The target is a YolD-like family protein from Bacillota, possibly a single domain of it: MKEEDRGMKKWAPYKSLIEQGAALNKLRYQKNKIEKPKISNERAEEINSILSFYDNETLAIKYFKDGYLYWIEGKLDKIDPLFKCLEINKHTIAFKDIIEVIKK

The starting binder is a nanobody of 125 residues, numbered sequentially along the chain: QVQLVESGGGSVQAGGSLRLSCAASGYTSSLDVLGWFRQAPGKEREGVAALNTVFGGTYYADSVKGRFTVSLDNAKNTVYLQMNSLKPEDTALYYCAASTNALVSLDNPSKWDYWGQGTQVTVSA

This is the structural model for those sequences.
């Protein structure tokens, strides 16, 4: 705090600085979030085709999670049409969160 | 008990437009894909248009691309088929269909779970 350094020493300045840094990182994380991208009909058809006819190929999958986009690569361990998700490298990704799928 | 109720069928002249509606009710699981099939006399049932609520895409038969538009009103759980520039070959019984499997397609009618009774569309020359 601003008035802080002239007459009042931080009784836990080391801890207080860490707490301020964590708060700023949390604010930056929240501010940088994006909305889930809309995907084109062509992209959606391609994703559906790749998953429907999956034949143990290696995939690169772009997915949305909590305001951010990520890539993951691997073979699918499971495709679950009932629960609408897939498993890849021990990650579970909901179909609704898939943005892009590329065959490798 | 899932129920699909079609409406909006009728007769029009070639070049005209119709809008089909399908109200969905009675489902306990989300309907992942909603769409339209059609069957003309003496022909096999064919896929026309579908909307996938999981992947967000819309799908059309080549014969109707650019003329037909499928859309969904989530608040009313009603799927629409806007049919423009109608041709005599569009004459058919049109069925609303839905599935709880996000991976179904227009190419495989047998995998779709729920079907309406159909509404007739007749396009005169």
């Amino acid at each position: 705090m601003k008035e802080e350094d002239r007459g009042m020493k931080k009784w836990a300045p080391y801890k207080s600085l860490i707490e301020q840094g964590a708060a700023l990182n949390k604010l930056r994380y929240q501010k940088n979030k994006i909305e889930k991208p809309k995907i084109s009909n062509e992209r959606a058809e391609e994703i559906n085709s790749i998953l429907s006819f999956y034949d143990n190929e290696t995939l690169a999958i772009k997915y949305f999670k909590d305001g951010y986009l990520y890539w993951i690569e691997g073979k699918l361990d499971k495709i679950d049409p009932l629960f609408k998700c897939l498993e890849i490298n021990k990650h579970t990704i909901a179909f609704k969160d898939i943005i892009e799928v590329i065959k490798k | 008990q899932v129920q699909l109720v079609e409406s909006g069928g009728g007769s029009v002249q070639a070049g005209g437009s119709l809008r089909l509606s399908c109200a969905a009710s009675g489902y306990t699981s989300s309907l992942d894909v909603l769409g339209w099939f059609r069957q003309a006399p003496g022909k096999e049932r064919e896929g026309v248009a579908a909307l996938n609520t999981v992947f967000g895409g819309t799908y059309y038969a080549d014969s109707v691309k650019g003329r037909f538009t499928v859309s969904l009103d989530n608040a009313k759980n009603t799927v629409y088929l806007q049919m423009n520039s109608l041709k005599p070959e569009d004459t058919a019984l049109y069925y609303c269909a839905a599935s709880t499997n996000a991976l179904v397609s227009l190419d495989n009618p047998s995998k779709w779970d729920y079907w309406g009774q159909g509404t007739q569309v007749t396009v005169s020359a």

The site is mostly helical, comprising target N41, A44, E45, I47, N48, S49, L51, S52, F53 and F95, with I79 and K84 on strands and P81 in a loop. All structures and changes in binding here come from computation, not experiment. Each mutant is built on, and compared with, the reference, the best design so far. The first reference is the starting nanobody, which the model cannot place reliably on the target.

Versus the reference, G to A at position 57, in CDR2, is predicted to bind better. A defined complex now emerges, with the new methyl group against target N41. Alanine adds a little surface and restricts the backbone more than glycine does, and either effect may help. The mutant becomes the reference.

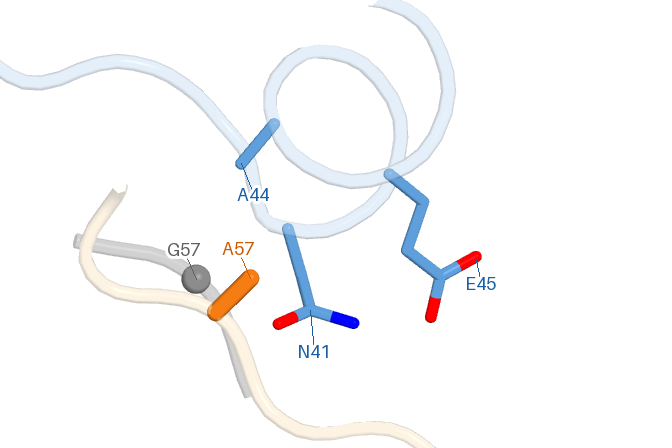
G to A at position 57 beside target N41, A44 and E45, with the old residue gray, the new one orange and the target's residues blue. These views use one predicted model apiece and draw its polar contacts as dashes; only those that persist from model to model count as bonds in the text.

The mutant with V to N at position 54 and L to S at position 103, modelled with the target, is seemingly a much weaker binder. In the reference, V54 of CDR2 rests on target K84 and F95, while L103 of CDR3 lies against target L51, P81 and F95 and makes a backbone hydrogen bond to target S52. The mutant has no reliable placement. Polar side chains probably suit this greasy patch poorly, though the blame cannot be divided.

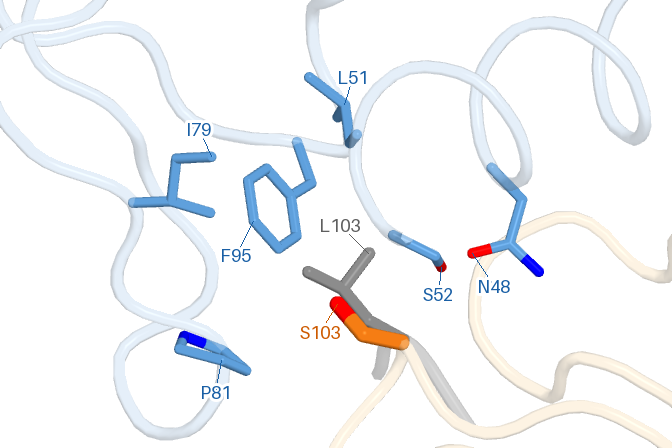
L to S at position 103, laid onto the reference pose, with target L51, S52, P81 and F95.

Relative to the reference, F to W at position 55 makes the nanobody a poorer predicted binder. F55, in CDR2, nestles against target I47, N48 and F95, whereas the tryptophan mutant has no well-defined binding mode. The larger double ring may not fit the same space.

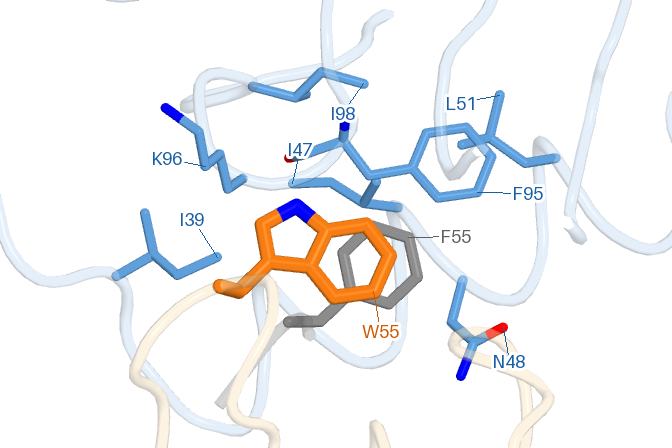
F to W at position 55, with target I47, N48, L51 and F95.

Two substitutions are made together: F to V at position 55 and V to S at position 104. The computed outcome is a steep decline, and the model no longer settles on a complex. V104, in CDR3, only grazes target N48, so the lost ring at 55 is the likelier cause, although the pair does not prove it.

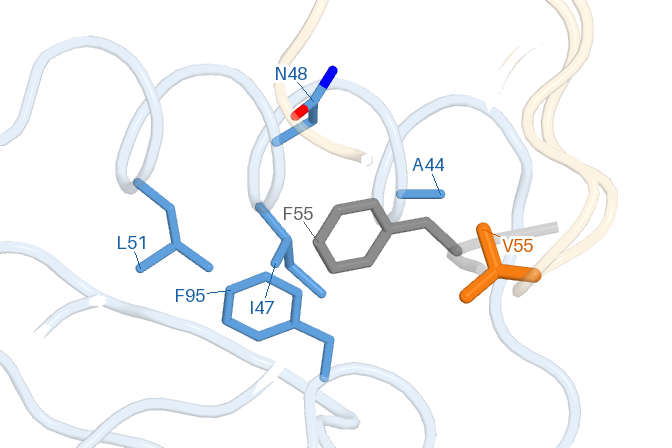
F to V at position 55, laid onto the reference pose, with target I47, N48 and F95.

If F to L at position 55 and L to F at position 103 are engineered in, the target is expected to find the binder a far looser partner. Both original residues touch target F95, and exchanging them leaves the docking uncertain. Since both positions stay hydrophobic, shape seems to matter at one or both.

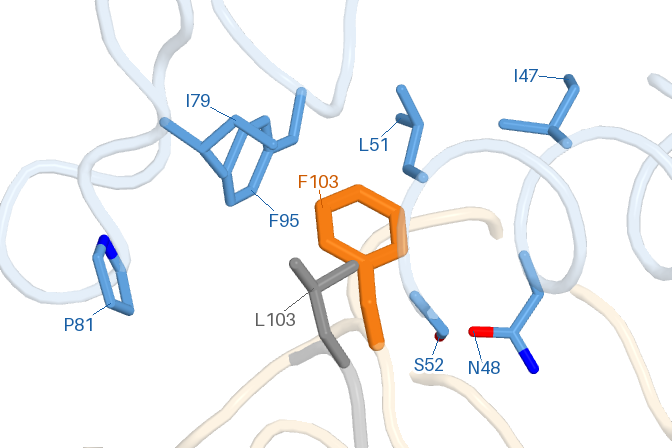
L to F at position 103, with target L51, I79, P81 and F95.

Against the reference, F to Y at position 55 is predicted to bind far worse. One added hydroxyl is enough to cost the model its defined complex. Near target I47 and F95, that group may lack either room or a hydrogen-bonding partner.

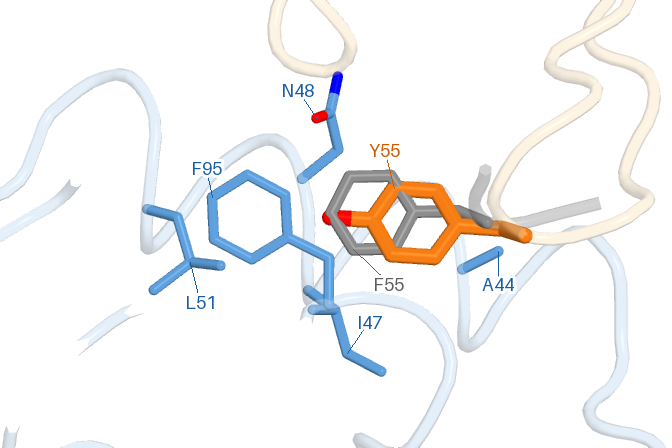
F to Y at position 55, with target I47, N48, L51 and F95.

Modelled in the complex, the mutant with S to V at position 105 appears to be a stronger binder. The serine, in CDR3, has no lasting contact with the target, but valine meets target F53. A branched nonpolar group against an aromatic ring plausibly extends the hydrophobic interface. This substitution is carried forward.

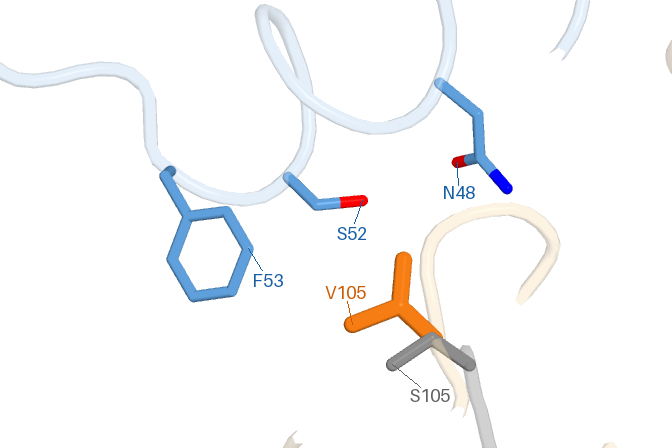
S to V at position 105, with target N48, S52 and F53.

Relative to this new reference, F to Y at position 55 makes the nanobody a much poorer binder in the prediction. F55 now touches target L51 as well as I47, N48 and F95, and tyrosine again yields no dependable complex. The gain at 105 does not make the hydroxyl tolerable.

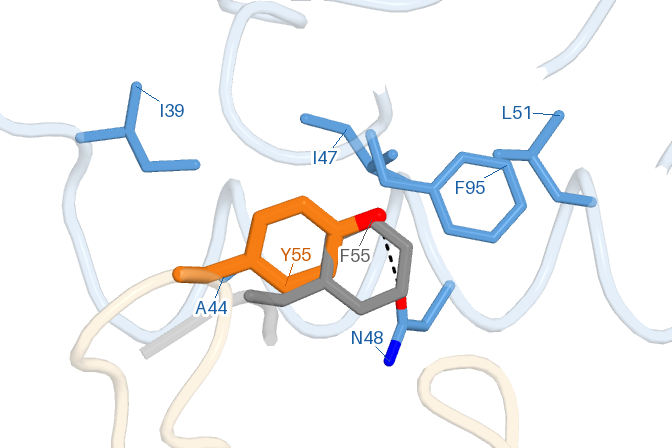
F to Y at position 55 in the V105 background, with target I47, N48, L51 and F95.

The binder next receives Y to F at position 59 and T to E at position 100. The predicted outcome is an improvement. In CDR2, F59 keeps the tyrosine's packing on target E45 and N48 but gives up its hydrogen bond to N48. In CDR3, E100 merely brushes target P81, as threonine did. These contacts do not explain the gain, and neither substitution can claim it alone. Both enter the reference.

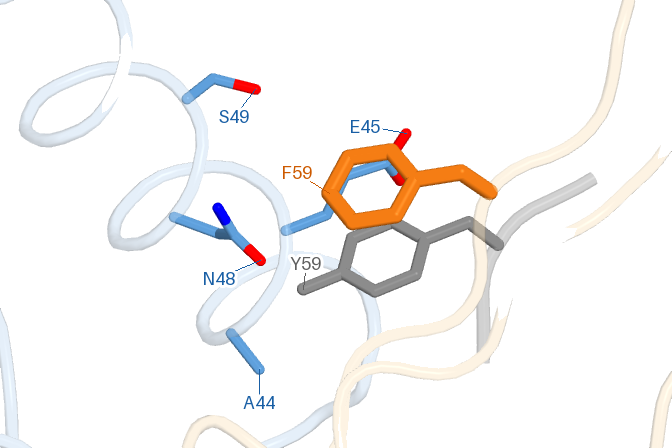
Y to F at position 59, with target A44, E45, N48 and S49.

With D to R at position 32 and F to S at position 59, the target is expected to find the binder a looser partner. D32, in CDR1, packs against target K84 and forms a salt bridge with it. The mutant docks differently, with R32 lying on target F53 and hydrogen bonding to the backbone of target F53 and Y54. S59 loses the ring's hold on target E45 and N48. Repulsion from the lysine, lost packing, or both could drive the shift.

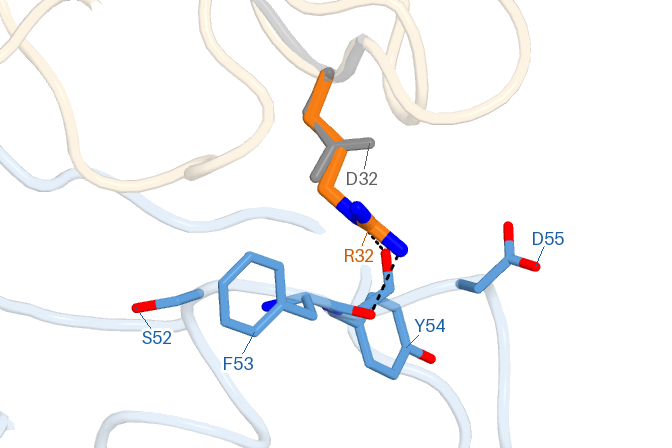
D to R at position 32, the old binder laid onto the new pose, with target S52, F53, Y54 and D55.

Compared with the reference, N to S at position 52 with A to L at position 102 is computed to bind far worse. The binder's N52, in CDR2, hydrogen bonds to target N48, and A102, in CDR3, sits against target F95. No trustworthy complex remains. Serine may be too short for the bond, or leucine too large for the gap.

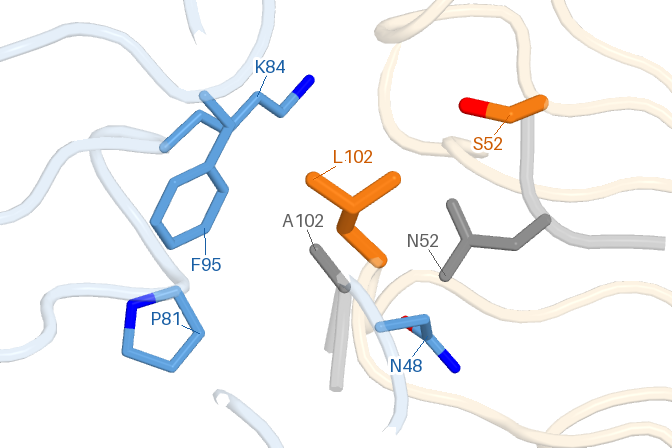
A to L at position 102 and N to S at position 52, with target N48, P81, K84 and F95.

The mutant with A to Y at position 57 and V to F at position 105 is seemingly a much weaker binder when modelled. By now A57 lies against target A44 and E45, while V105 lies on target F53. With rings at both positions the placement becomes uncertain, perhaps through crowding at either one.

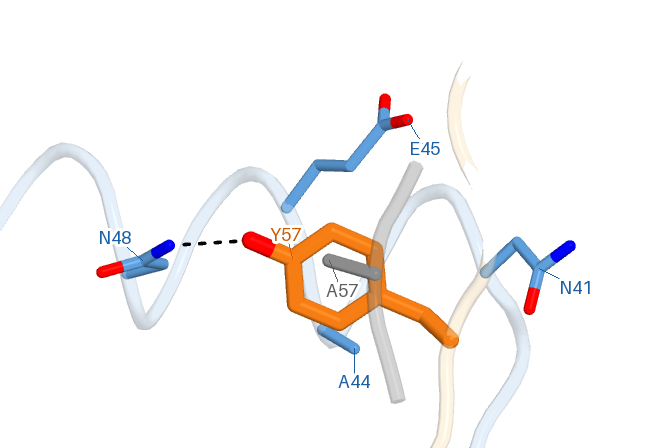
A to Y at position 57, with target N41, A44, E45 and N48.

Relative to the reference, A to E at position 57 alone makes the nanobody a far poorer predicted binder. The close fit to target A44 and E45 gives way to an unresolved binding mode. Glutamate is probably too long to sit so near the helix, and its charge may repel target E45.

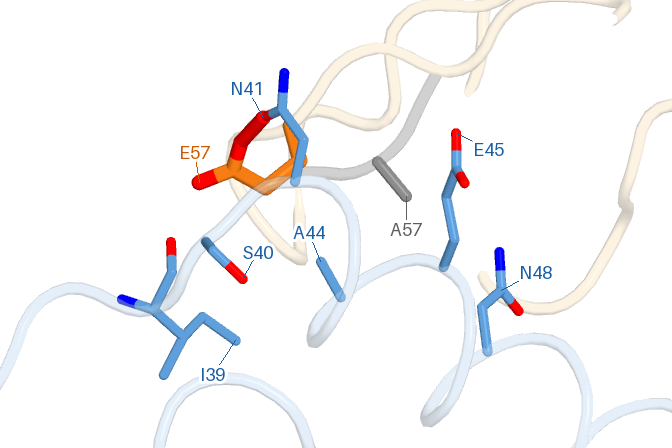
A to E at position 57, with target N41, A44, E45 and N48.

A single change is made: V to T at position 104. The computed outcome is essentially no change. Neither of these similarly shaped residues touches the target consistently in this background. Elsewhere, D32 stops packing on target K84, at no evident cost. The reference is kept.

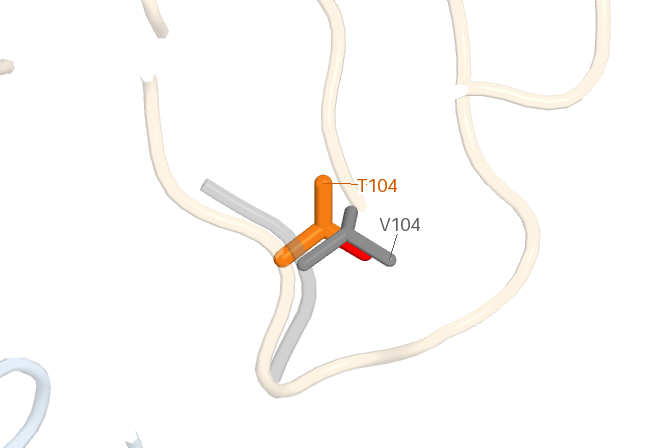
V to T at position 104, with no target residue close enough to be drawn.

If L to M at position 34 is engineered in along with V to T at position 104, the target is expected to find the binder a far tighter partner. Position 34, in CDR1, makes no persistent target contact with either residue, and T104 only skims target N48 and S52. However, the binder's N52 and V105 now pack on target N48, and D107 on target F53, while D32 again loses its packing on target K84. Because T104 alone is neutral, the gain appears to need M34, by itself or in combination. This position usually faces the nanobody core, so methionine may adjust how the loops sit. The mutant becomes the reference.

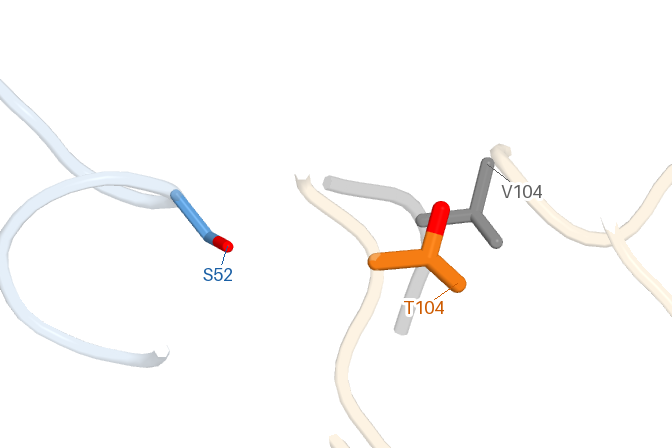
V to T at position 104 in the mutant also carrying M34, with target S52.

Versus that reference, F to Y at position 59 with N to F at position 101 is predicted to bind far worse. In CDR3, F101 keeps the asparagine's contact with target P81 and adds target L82, and D32 packs on target K84 again. Yet Y59 retains target E45 but not N48, the binder's N52 loses both its hydrogen bond and its packing with target N48, and L103 no longer packs on target S52. Loosening around N48 may outweigh the additions, whichever substitution causes it.

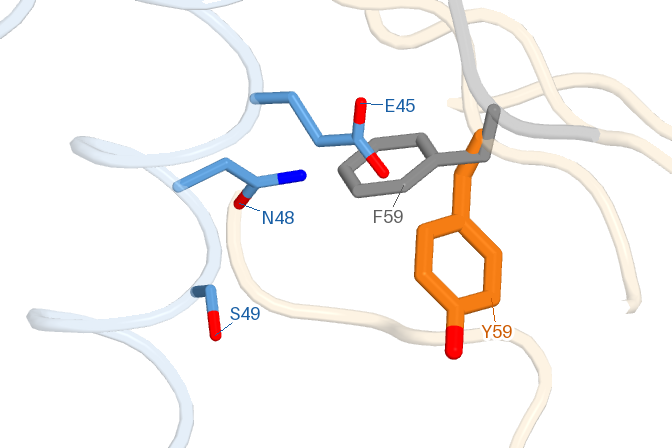
F to Y at position 59, with target E45, N48 and S49.

The best design overall has M34, A57, F59, E100, T104 and V105 in place of the starting residues. Its modelled interface is confident, and it is predicted to bind far better than the start: QVQLVESGGGSVQAGGSLRLSCAASGYTSSLDVMGWFRQAPGKEREGVAALNTVFGATFYADSVKGRFTVSLDNAKNTVYLQMNSLKPEDTALYYCAASENALTVLDNPSKWDYWGQGTQVTVSA

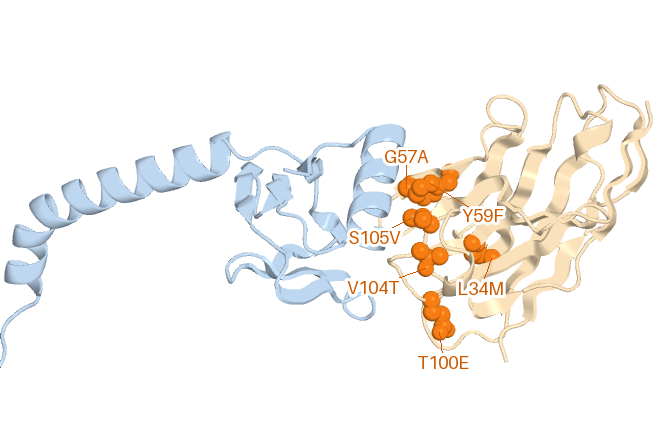
The final complex, with the target pale blue, the binder pale orange and the side chains that differ from the start as orange spheres.

For this target, the predictions favor a closely fitted nonpolar center. The binder's V54, F55 and L103 gather around target F95, with F55 also covering target I47, N48 and L51, and L103 reaching target L51, S52, I79 and P81. Position 55 calls for phenylalanine, as even tyrosine and tryptophan fare badly. Small alanine suits position 57 against target A44, and valine suits 105 against target F53. F59 beside target E45 and N48, and M34 away from the interface, are favored in the combinations tried.

The modelled polar anchors worth keeping are D32 to target K84, N52 to target N48, T58 to target N41, and the L103 backbone to target S52. The predictions argue against glutamate at 57 and, on the weaker evidence of paired substitutions, against polar residues at 54 and 103, a positive charge at 32, and extra bulk at 57, 101, 102, 103 or 105.